The target is a putative signal transducing protein from Gudongella: MDDKLELVALTEVENEFVLGIVTAILKDNGIPFIIKNKGSGGYMRIVTGSSPYGSSIMVEKSMLERARELITPLIEE

The starting antibody Fv, numbered sequentially along its heavy (H:) and light (L:) chains, with target residues left unprefixed: VH: QVQLVQSGSELKKPGASVKVSCKASGYTFTDGVLHWVRQAPGQGLEWMGWIIAKTGSTTYADDFKGRFVFSLDTSVSTAYLQISSLKAEDTAVYYCARDNLKKLIFGYWGQGTLVTVSS VL: DIVMTQSPLSLPVTPGEPASISCKSSQSYLSSEKLAKDLAWYLQKPGQSPQLLIYWASKRASGVPDRFSGSGSGTDFTLKISRVEAEDVGVYYCKQQNKQVAFGQGTKLEIK

Predicted starting complex, target first:
Amino acid sequence: MDDKLELVALTEVENEFVLGIVTAILKDNGIPFIIKNKGSGGYMRIVTGSSPYGSSIMVEKSMLERARELITPLIEE
Amino acid sequence: QVQLVQSGSELKKPGASVKVSCKASGYTFTDGVLHWVRQAPGQGLEWMGWIIAKTGSTTYADDFKGRFVFSLDTSVSTAYLQISSLKAEDTAVYYCARDNLKKLIFGYWGQGTLVTVSS
Amino acid sequence: DIVMTQSPLSLPVTPGEPASISCKSSQSYLSSEKLAKDLAWYLQKPGQSPQLLIYWASKRASGVPDRFSGSGSGTDFTLKISRVEAEDVGVYYCKQQNKQVAFGQGTKLEIK
Repeated sequence: MDDKLELVALTEVENEFVLGIVTAILKDNGIPFIIKNKGSGGYMRIVTGSSPYGSSIMVEKSMLERARELITPLIEE
Repeated sequence: QVQLVQSGSELKKPGASVKVSCKASGYTFTDGVLHWVRQAPGQGLEWMGWIIAKTGSTTYADDFKGRFVFSLDTSVSTAYLQISSLKAEDTAVYYCARDNLKKLIFGYWGQGTLVTVSS
Repeated sequence: DIVMTQSPLSLPVTPGEPASISCKSSQSYLSSEKLAKDLAWYLQKPGQSPQLLIYWASKRASGVPDRFSGSGSGTDFTLKISRVEAEDVGVYYCKQQNKQVAFGQGTKLEIK
């Protein structure tokens, strides 16, 4: 049975500052990610490069637990 | 209880270097993002940048790219600000502050470190 | 770059009277809801480090008296003190945390 990459949402981010922090951590730990812009601005996605409605950070399913361990302590008290 | 304790005041000549420390307690140090903020005498707060305690990754505001370097020693839960080639205009109080990324606030501040650069 | 513009920069107030401080963000492409969520107010009393007053534009931090209130949406934010007391003297800063961090210039509140 063929395995195929399954991208799952790690977190939803509405603030570009938080997005910068999370992606820096993932990059520094060698975890590949994709940023999927959200909202009704789908046709504007190509023009602007970012979404005013927030972003979903996607990782491969097998890396989800590692990624969560790295970022969860930063976003909780 | 979360606490940030900074090193004492410094008096330096132009061209020297200084290293300000910010020792954290009351939380797991690697679970934090620390910011540095400058306040020149009689002036407002200026954000200098951040360091991610878990990775050592940094970002600097545009005016602070160059002579300003953030670093860590996680074994003693301490962040550092190093300023090289000191100028008179570097005279200021320097604060460290801990970010709360859920609320987007600087919830805990150090007491500040006065660095005076004078001929 | 985000510029946070406060007005007034100096605010002399008679004790017991209200005070109002304005903070305007140069950032306009985000929804007003998102701009409010990254907006906070700090008070720096004489000789002290800044301390948090308000976060999410309108939520009081723990221990902050209810005479302090925050409001606003979009790019325009307001801090109000319903009855100024002597302990309220200091410099008030708004801060927005988007892409980078930006502080307003500060508003010095004084008793006249």

All structures and binding outcomes here were estimated by computation, and none was measured.

## Trial 1: H:Lys103Arg

Evaluating H:Lys103Arg in CDR-H3 gave a prediction of poorer binding, so the starting design was retained. Neither lysine nor arginine made a lasting contact with the target, although neighbouring H:Lys102 now reached Ile75. The contacts did not explain the cost of this conservative exchange.

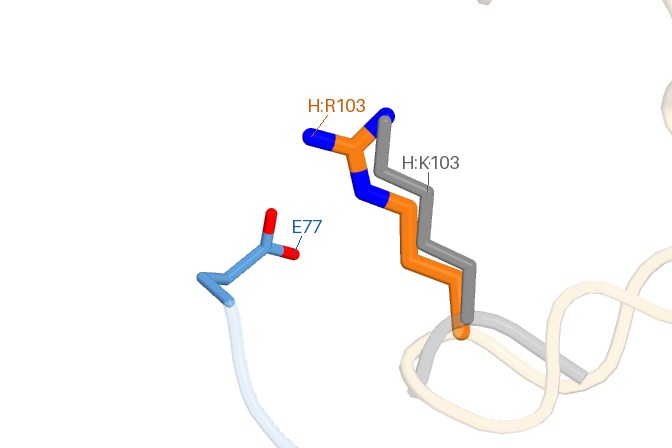
H:Lys103Arg with target Glu77, showing the old side chain in gray, the new one in orange and the target residue in blue. In every panel, a dashed line is a polar contact in that particular model; the text goes by what most predictions agree on, which may be fewer bonds.

## Trial 2: H:Leu101Ala and L:Lys99Asp

Carrying H:Leu101Ala in CDR-H3 and L:Lys99Asp in CDR-L3, the modelled complex appeared less stable than the start, and both mutations were dropped. Leucine had covered Phe17, Ile21, Leu74 and Ile75, a hydrophobic patch on the target's helices, whereas alanine reached only Ile75. Lysine had rested against Glu16, which the like-charged aspartate only grazed.

CDR-H2 also lost contacts with Ile21, Ile25 and Asp28, while the light chain gained hydrogen bonds to the backbone of Glu14 and Glu16. Either mutation could have caused the decline.

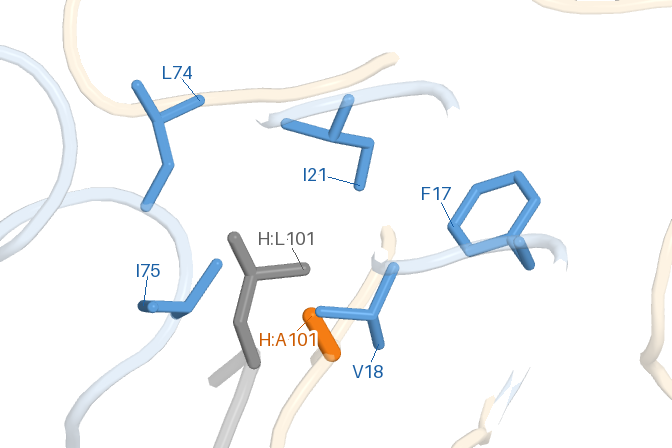
H:Leu101Ala with target Phe17, Val18, Ile21, Leu74 and Ile75.

## Trial 3: H:Gly32Ala

Swapping in H:Gly32Ala in CDR-H1 was predicted to make a stronger binder, and this became the best design so far. Both residues merely brushed Leu74, so no new contact accounted for the gain. Alanine restricts the backbone more than glycine does and may have steadied the loop.

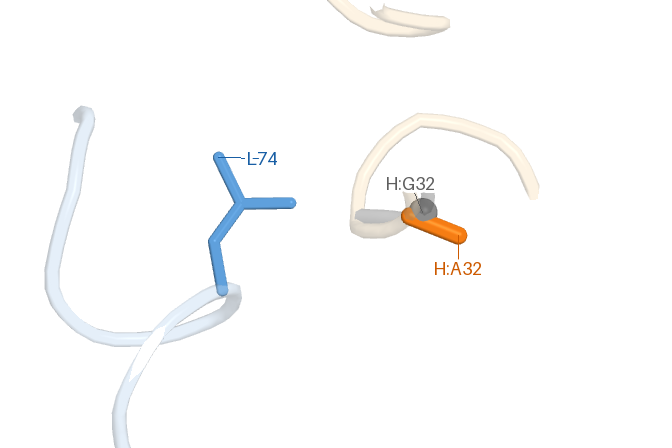
H:Gly32Ala with target Leu74.

## Trial 4: L:Lys34Gln

Edited by L:Lys34Gln in CDR-L1, the antibody was expected to bind about as strongly as the best design so far, and lysine stayed. Both residues lay against Pro52, in a target loop, and hydrogen-bonded to its backbone. Glutamine added a bond to the Glu14 backbone, and L:Tyr29 gained one to Glu16. Such bonds compete with water, which may be why they brought no clear benefit.

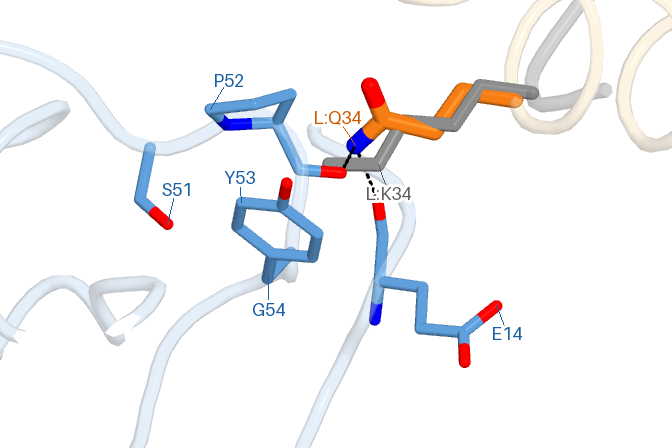
L:Lys34Gln with target Glu14, Ser51, Pro52, Tyr53 and Gly54.

## Trial 5: H:Val33Arg and H:Thr55Gln

Assessing H:Val33Arg in CDR-H1 with H:Thr55Gln in CDR-H2 pointed to far poorer predicted binding, and neither was kept. Valine had sat against Ile21, while threonine had touched and hydrogen-bonded to Asp28. The mutant could not be placed reliably on the target, leaving its contacts unknown. A long, charged arginine beside hydrophobic Ile21 was a plausible problem, but it was not tested alone.

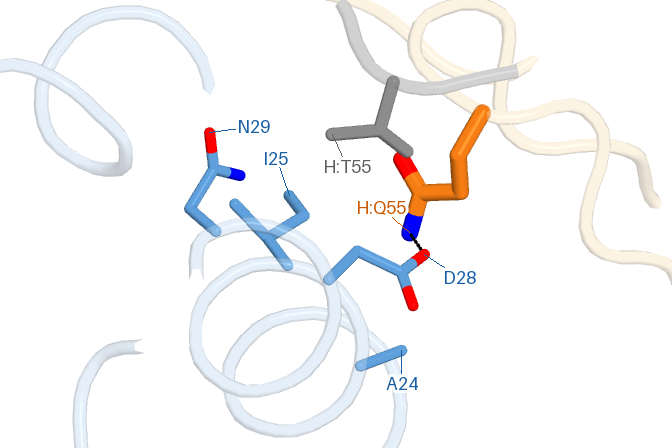
H:Thr55Gln with target Ala24, Ile25, Asp28 and Asn29.

## Trial 6: L:Val101Ala

With L:Val101Ala in CDR-L3, the computed complex looked less stable than the best design so far, so valine remained. It had leaned on Phe17, while alanine held no consistent contact. The missing methyl groups probably left that aromatic ring less well enclosed.

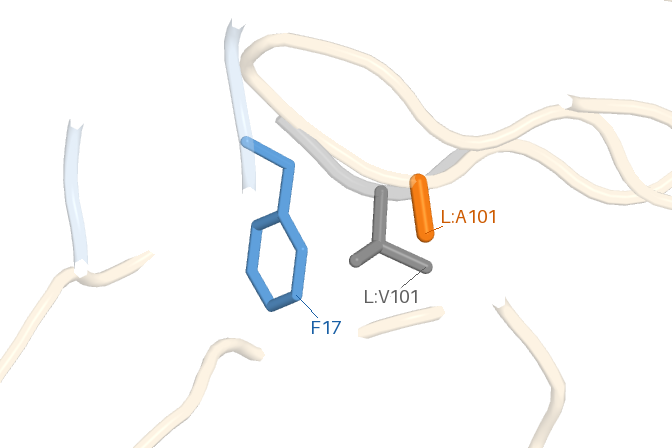
L:Val101Ala with target Phe17.

## Trial 7: H:Lys54Trp

Introducing H:Lys54Trp in CDR-H2 was predicted to leave a much weaker binder, and it was discarded. Lysine had rested on Leu70. Tryptophan spread over Ile25, Pro73 and Leu74 and hydrogen-bonded to the Leu70 backbone. However, H:Asp31 lost Pro73, and H:Thr55 lost both its packing and its hydrogen bond with Asp28. The bulky ring seemed to gain its contacts at its neighbours' expense.

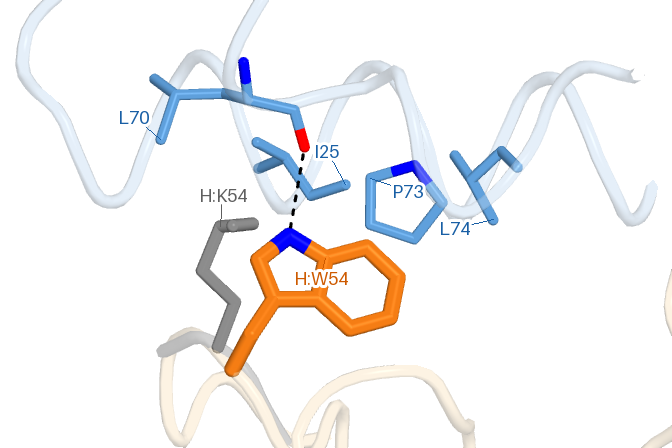
H:Lys54Trp with target Ile25, Leu70, Pro73 and Leu74.

## Trial 8: H:Leu104Tyr

Given H:Leu104Tyr in CDR-H3, the antibody was expected to bind far less strongly, so leucine was retained. Leucine had lain against Asn15, and tyrosine kept that contact while also reaching Val18. The contacts alone did not explain the large drop, though the ring may have fitted poorly beside Asn15.

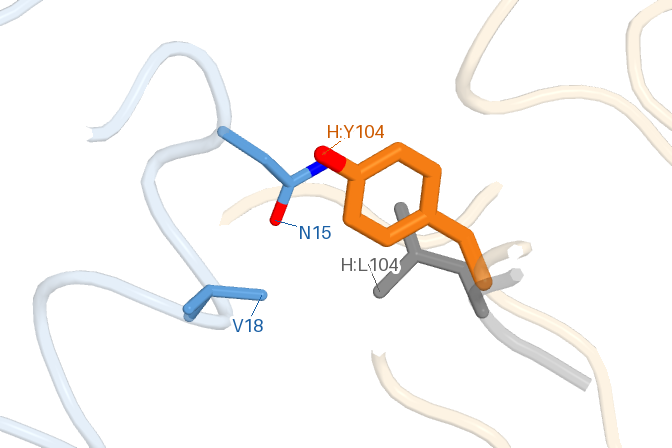
H:Leu104Tyr with target Asn15 and Val18.

## Trial 9: L:Asp38Leu

Modelling L:Asp38Leu in CDR-L1 suggested poorer binding, and the mutation was set aside. Aspartate had hydrogen-bonded to Asn15, which leucine scarcely reached. L:Lys34 also stopped resting on Pro52, while H:Lys102 picked up Ile75. A leucine side chain cannot form hydrogen bonds, so depriving Asn15 of a polar partner was the likely cost.

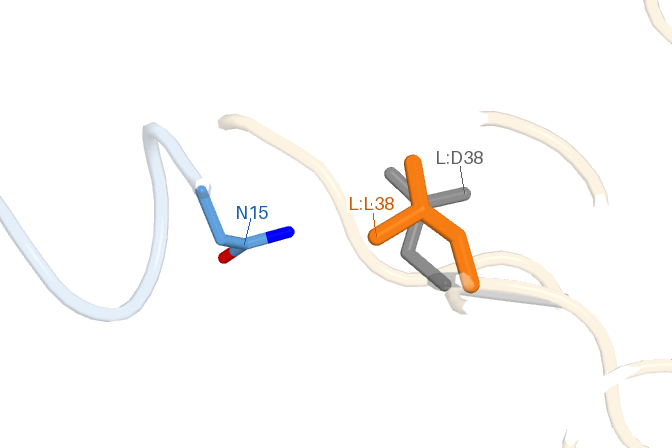
L:Asp38Leu with target Asn15.

## Trial 10: H:Ser57Thr

Bearing H:Ser57Thr in CDR-H2, the predicted complex appeared less stable than the best design so far, and serine stayed. Threonine preserved serine's hydrogen bond to Asp28 and also pressed against that residue. With no contact lost, the reason for the decline was unclear.

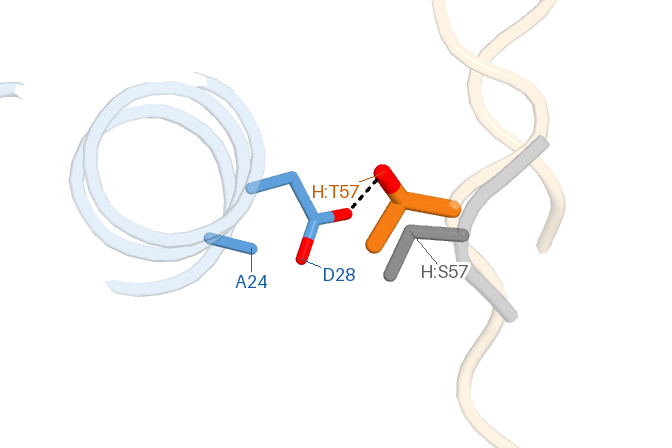
H:Ser57Thr with target Ala24 and Asp28.

## Trial 11: H:Leu101Asp

Substituting H:Leu101Asp was predicted to produce a far weaker binder, and it was rejected. In the best design so far, leucine had nestled among Phe17, Ile21 and Leu74. No trustworthy arrangement of the complex emerged with aspartate, probably because burying a charge among nonpolar side chains strips away its water without supplying a partner.

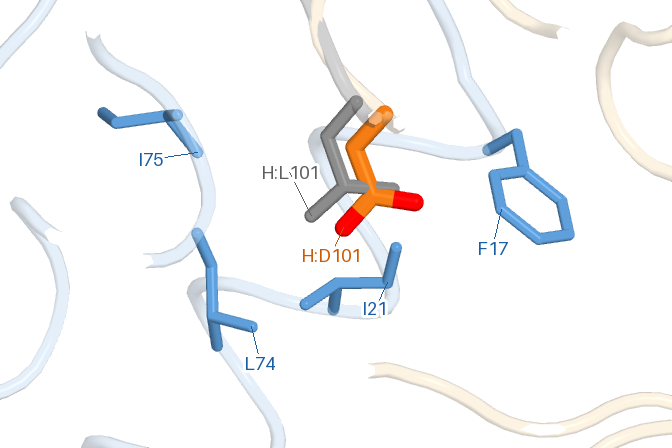
H:Leu101Asp with target Phe17, Ile21, Leu74 and Ile75.

## Trial 12: H:Leu101Phe

Altered by H:Leu101Phe, the antibody was expected to bind less strongly, so leucine again remained. Phenylalanine kept Phe17, Ile21 and Leu74 and added Val18. Nearby, H:Arg98 formed a salt bridge with Glu77, and H:Asp99 met Phe17. These gains did not explain the result, but a broad, rigid ring may have suited the patch in chemistry and not in shape.

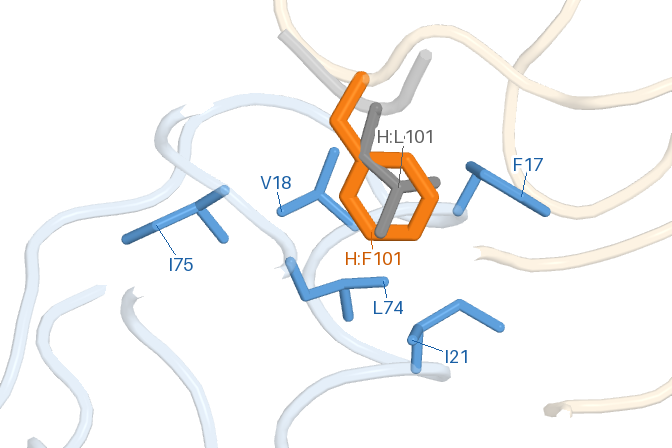
H:Leu101Phe with target Phe17, Val18, Ile21, Leu74 and Ile75.

## Trial 13: H:Leu101Ile and H:Leu104Phe

Evaluating H:Leu101Ile with H:Leu104Phe indicated much poorer predicted binding, and neither went forward. The leucines had contacted the hydrophobic patch and Asn15, respectively, but the mutant's placement was too uncertain to interpret. The earlier tyrosine result made a ring at H:104 suspect, although isoleucine's branching near the backbone could also have contributed.

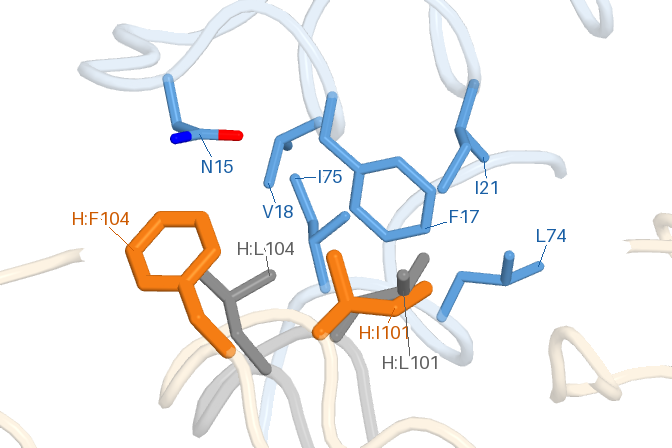
H:Leu101Ile and H:Leu104Phe with target Asn15, Phe17, Val18, Ile21, Leu74 and Ile75.

## Trial 14: H:Thr55Ile and L:Leu30Glu

Carrying H:Thr55Ile in CDR-H2 and L:Leu30Glu in CDR-L1, the modelled complex appeared more stable, and both joined H:Gly32Ala in the best design so far. Isoleucine gave up threonine's hydrogen bond to Asp28 but lay along Ala24, Ile25 and Asp28. Glutamate settled against Pro52, where the preceding design's leucine had no persistent contact.

Elsewhere, H:Asp99 gained Phe17, H:Ser57 lost its bond to Asp28, and L:Lys34 left Pro52 and bonded to the Glu14 backbone. Covering the helix's nonpolar face may have outweighed the lost hydrogen bonds, but neither mutation could be credited separately.

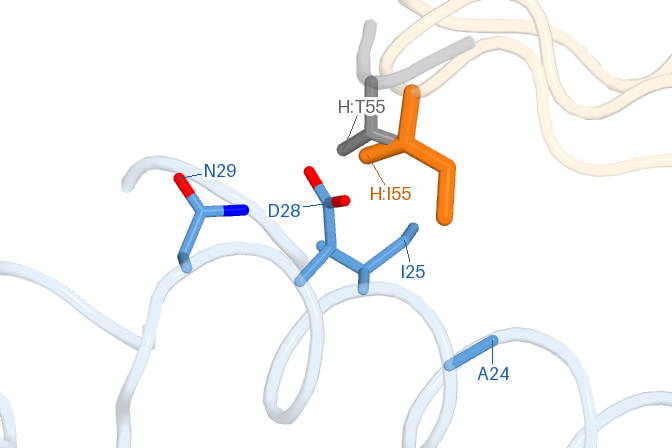
H:Thr55Ile with target Ala24, Ile25, Asp28 and Asn29.

## Trial 15: L:Lys34Asn

Swapping in L:Lys34Asn was predicted to leave a roughly equal binder, so lysine was kept. It had hydrogen-bonded to the backbone of Glu14 and Ser51, whereas the shorter asparagine only skimmed Glu14 and Pro52. Together with the glutamine trial, this suggested that hydrogen bonds from this position mattered little.

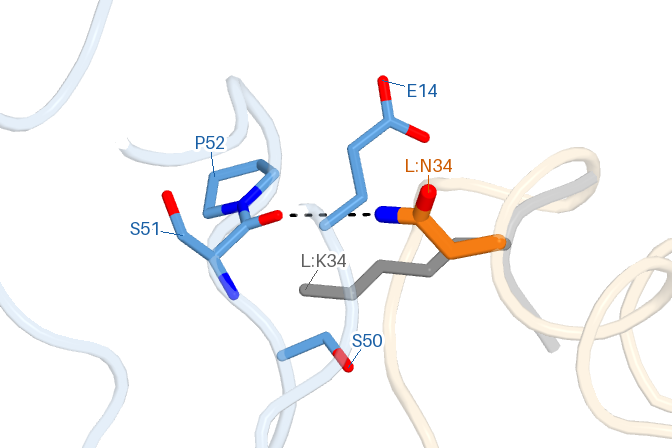
L:Lys34Asn with target Glu14, Ser50, Ser51 and Pro52.

## Trial 16: H:Leu101Met

Edited by H:Leu101Met, the antibody was expected to bind more strongly and became the best design so far. Methionine retained leucine's contacts with Phe17, Ile21 and Leu74 and extended to Val18 and Ile75. H:Val33 also gained Phe17, while L:Glu30 lost Pro52. The flexible, unbranched side chain probably followed the patch's contours better than leucine or phenylalanine could.

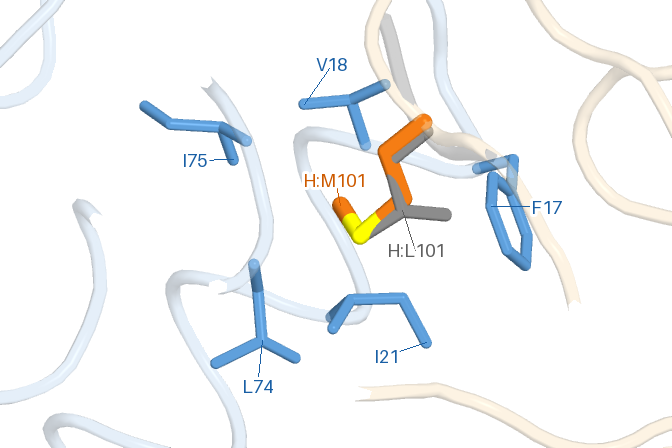
H:Leu101Met with target Phe17, Val18, Ile21, Leu74 and Ile75.

## Trial 17: H:Asp31Leu

Modelling H:Asp31Leu in CDR-H1 suggested far poorer binding, and aspartate was retained. Both residues rested on Pro73, but the mutant lost the contact between H:Met101 and Ile75. That hinted at a disturbance reaching CDR-H3, without fully explaining so large a drop.

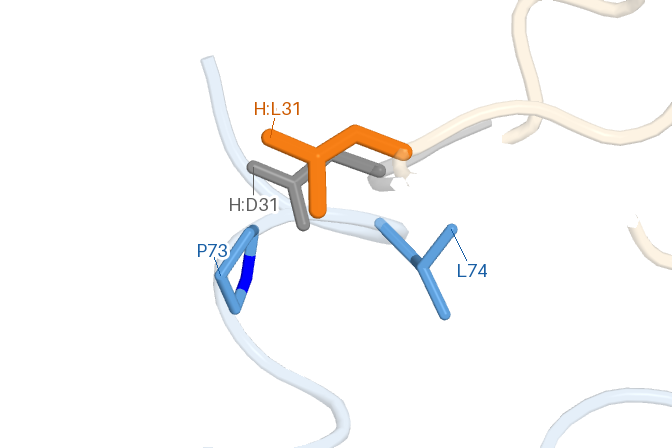
H:Asp31Leu with target Pro73 and Leu74.

## The resulting design

The best design overall combined H:Gly32Ala, H:Thr55Ile, H:Leu101Met and L:Leu30Glu. Its interface was modelled with confidence, and its predicted binding was far better than that of the start.

Its sequence: VH: QVQLVQSGSELKKPGASVKVSCKASGYTFTDAVLHWVRQAPGQGLEWMGWIIAKIGSTTYADDFKGRFVFSLDTSVSTAYLQISSLKAEDTAVYYCARDNMKKLIFGYWGQGTLVTVSS VL: DIVMTQSPLSLPVTPGEPASISCKSSQSYESSEKLAKDLAWYLQKPGQSPQLLIYWASKRASGVPDRFSGSGSGTDFTLKISRVEAEDVGVYYCKQQNKQVAFGQGTKLEIK

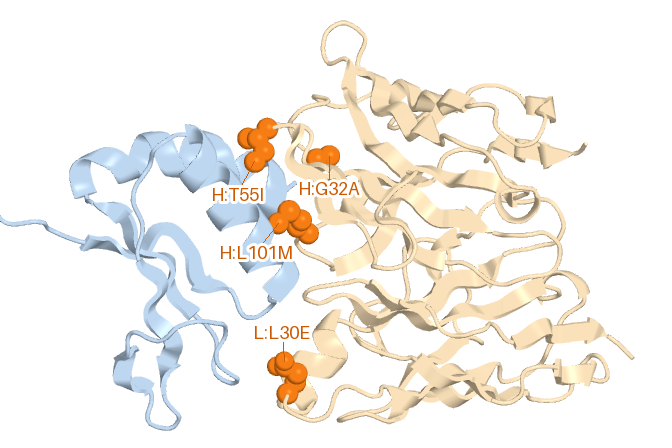
The whole final complex, with the target in pale blue, the binder in pale orange and the side chains that differ from the start as orange spheres.

## What this target wants

The predictions favored close, nonpolar coverage of Phe17, Val18, Ile21, Leu74 and Ile75. At H:101, methionine served best, and leucine did better than phenylalanine or aspartate. H:Val33, H:His35 and H:Trp50 helped surround Phe17, and valine was preferred to alanine at L:101. Farther along that helix, H:Ile52 and H:Ile55 covered Ile25, although the latter was tested only alongside L:Glu30. Alanine was favored over glycine at H:32.

At the target's Asn15, the predictions favored hydrogen bonding from L:Asp38, accompanied by the L:Gln97 backbone and leucine at H:104. L:34 tolerated lysine, glutamine or asparagine.

The predictions argued against aspartate in the hydrophobic patch, aromatic bulk at H:54, H:101 or H:104, and leucine in place of H:Asp31 or L:Asp38. Even the mild exchanges H:Ser57Thr and H:Lys103Arg were disfavored. They favored side chains that fitted the existing interface over those that simply touched more of the target.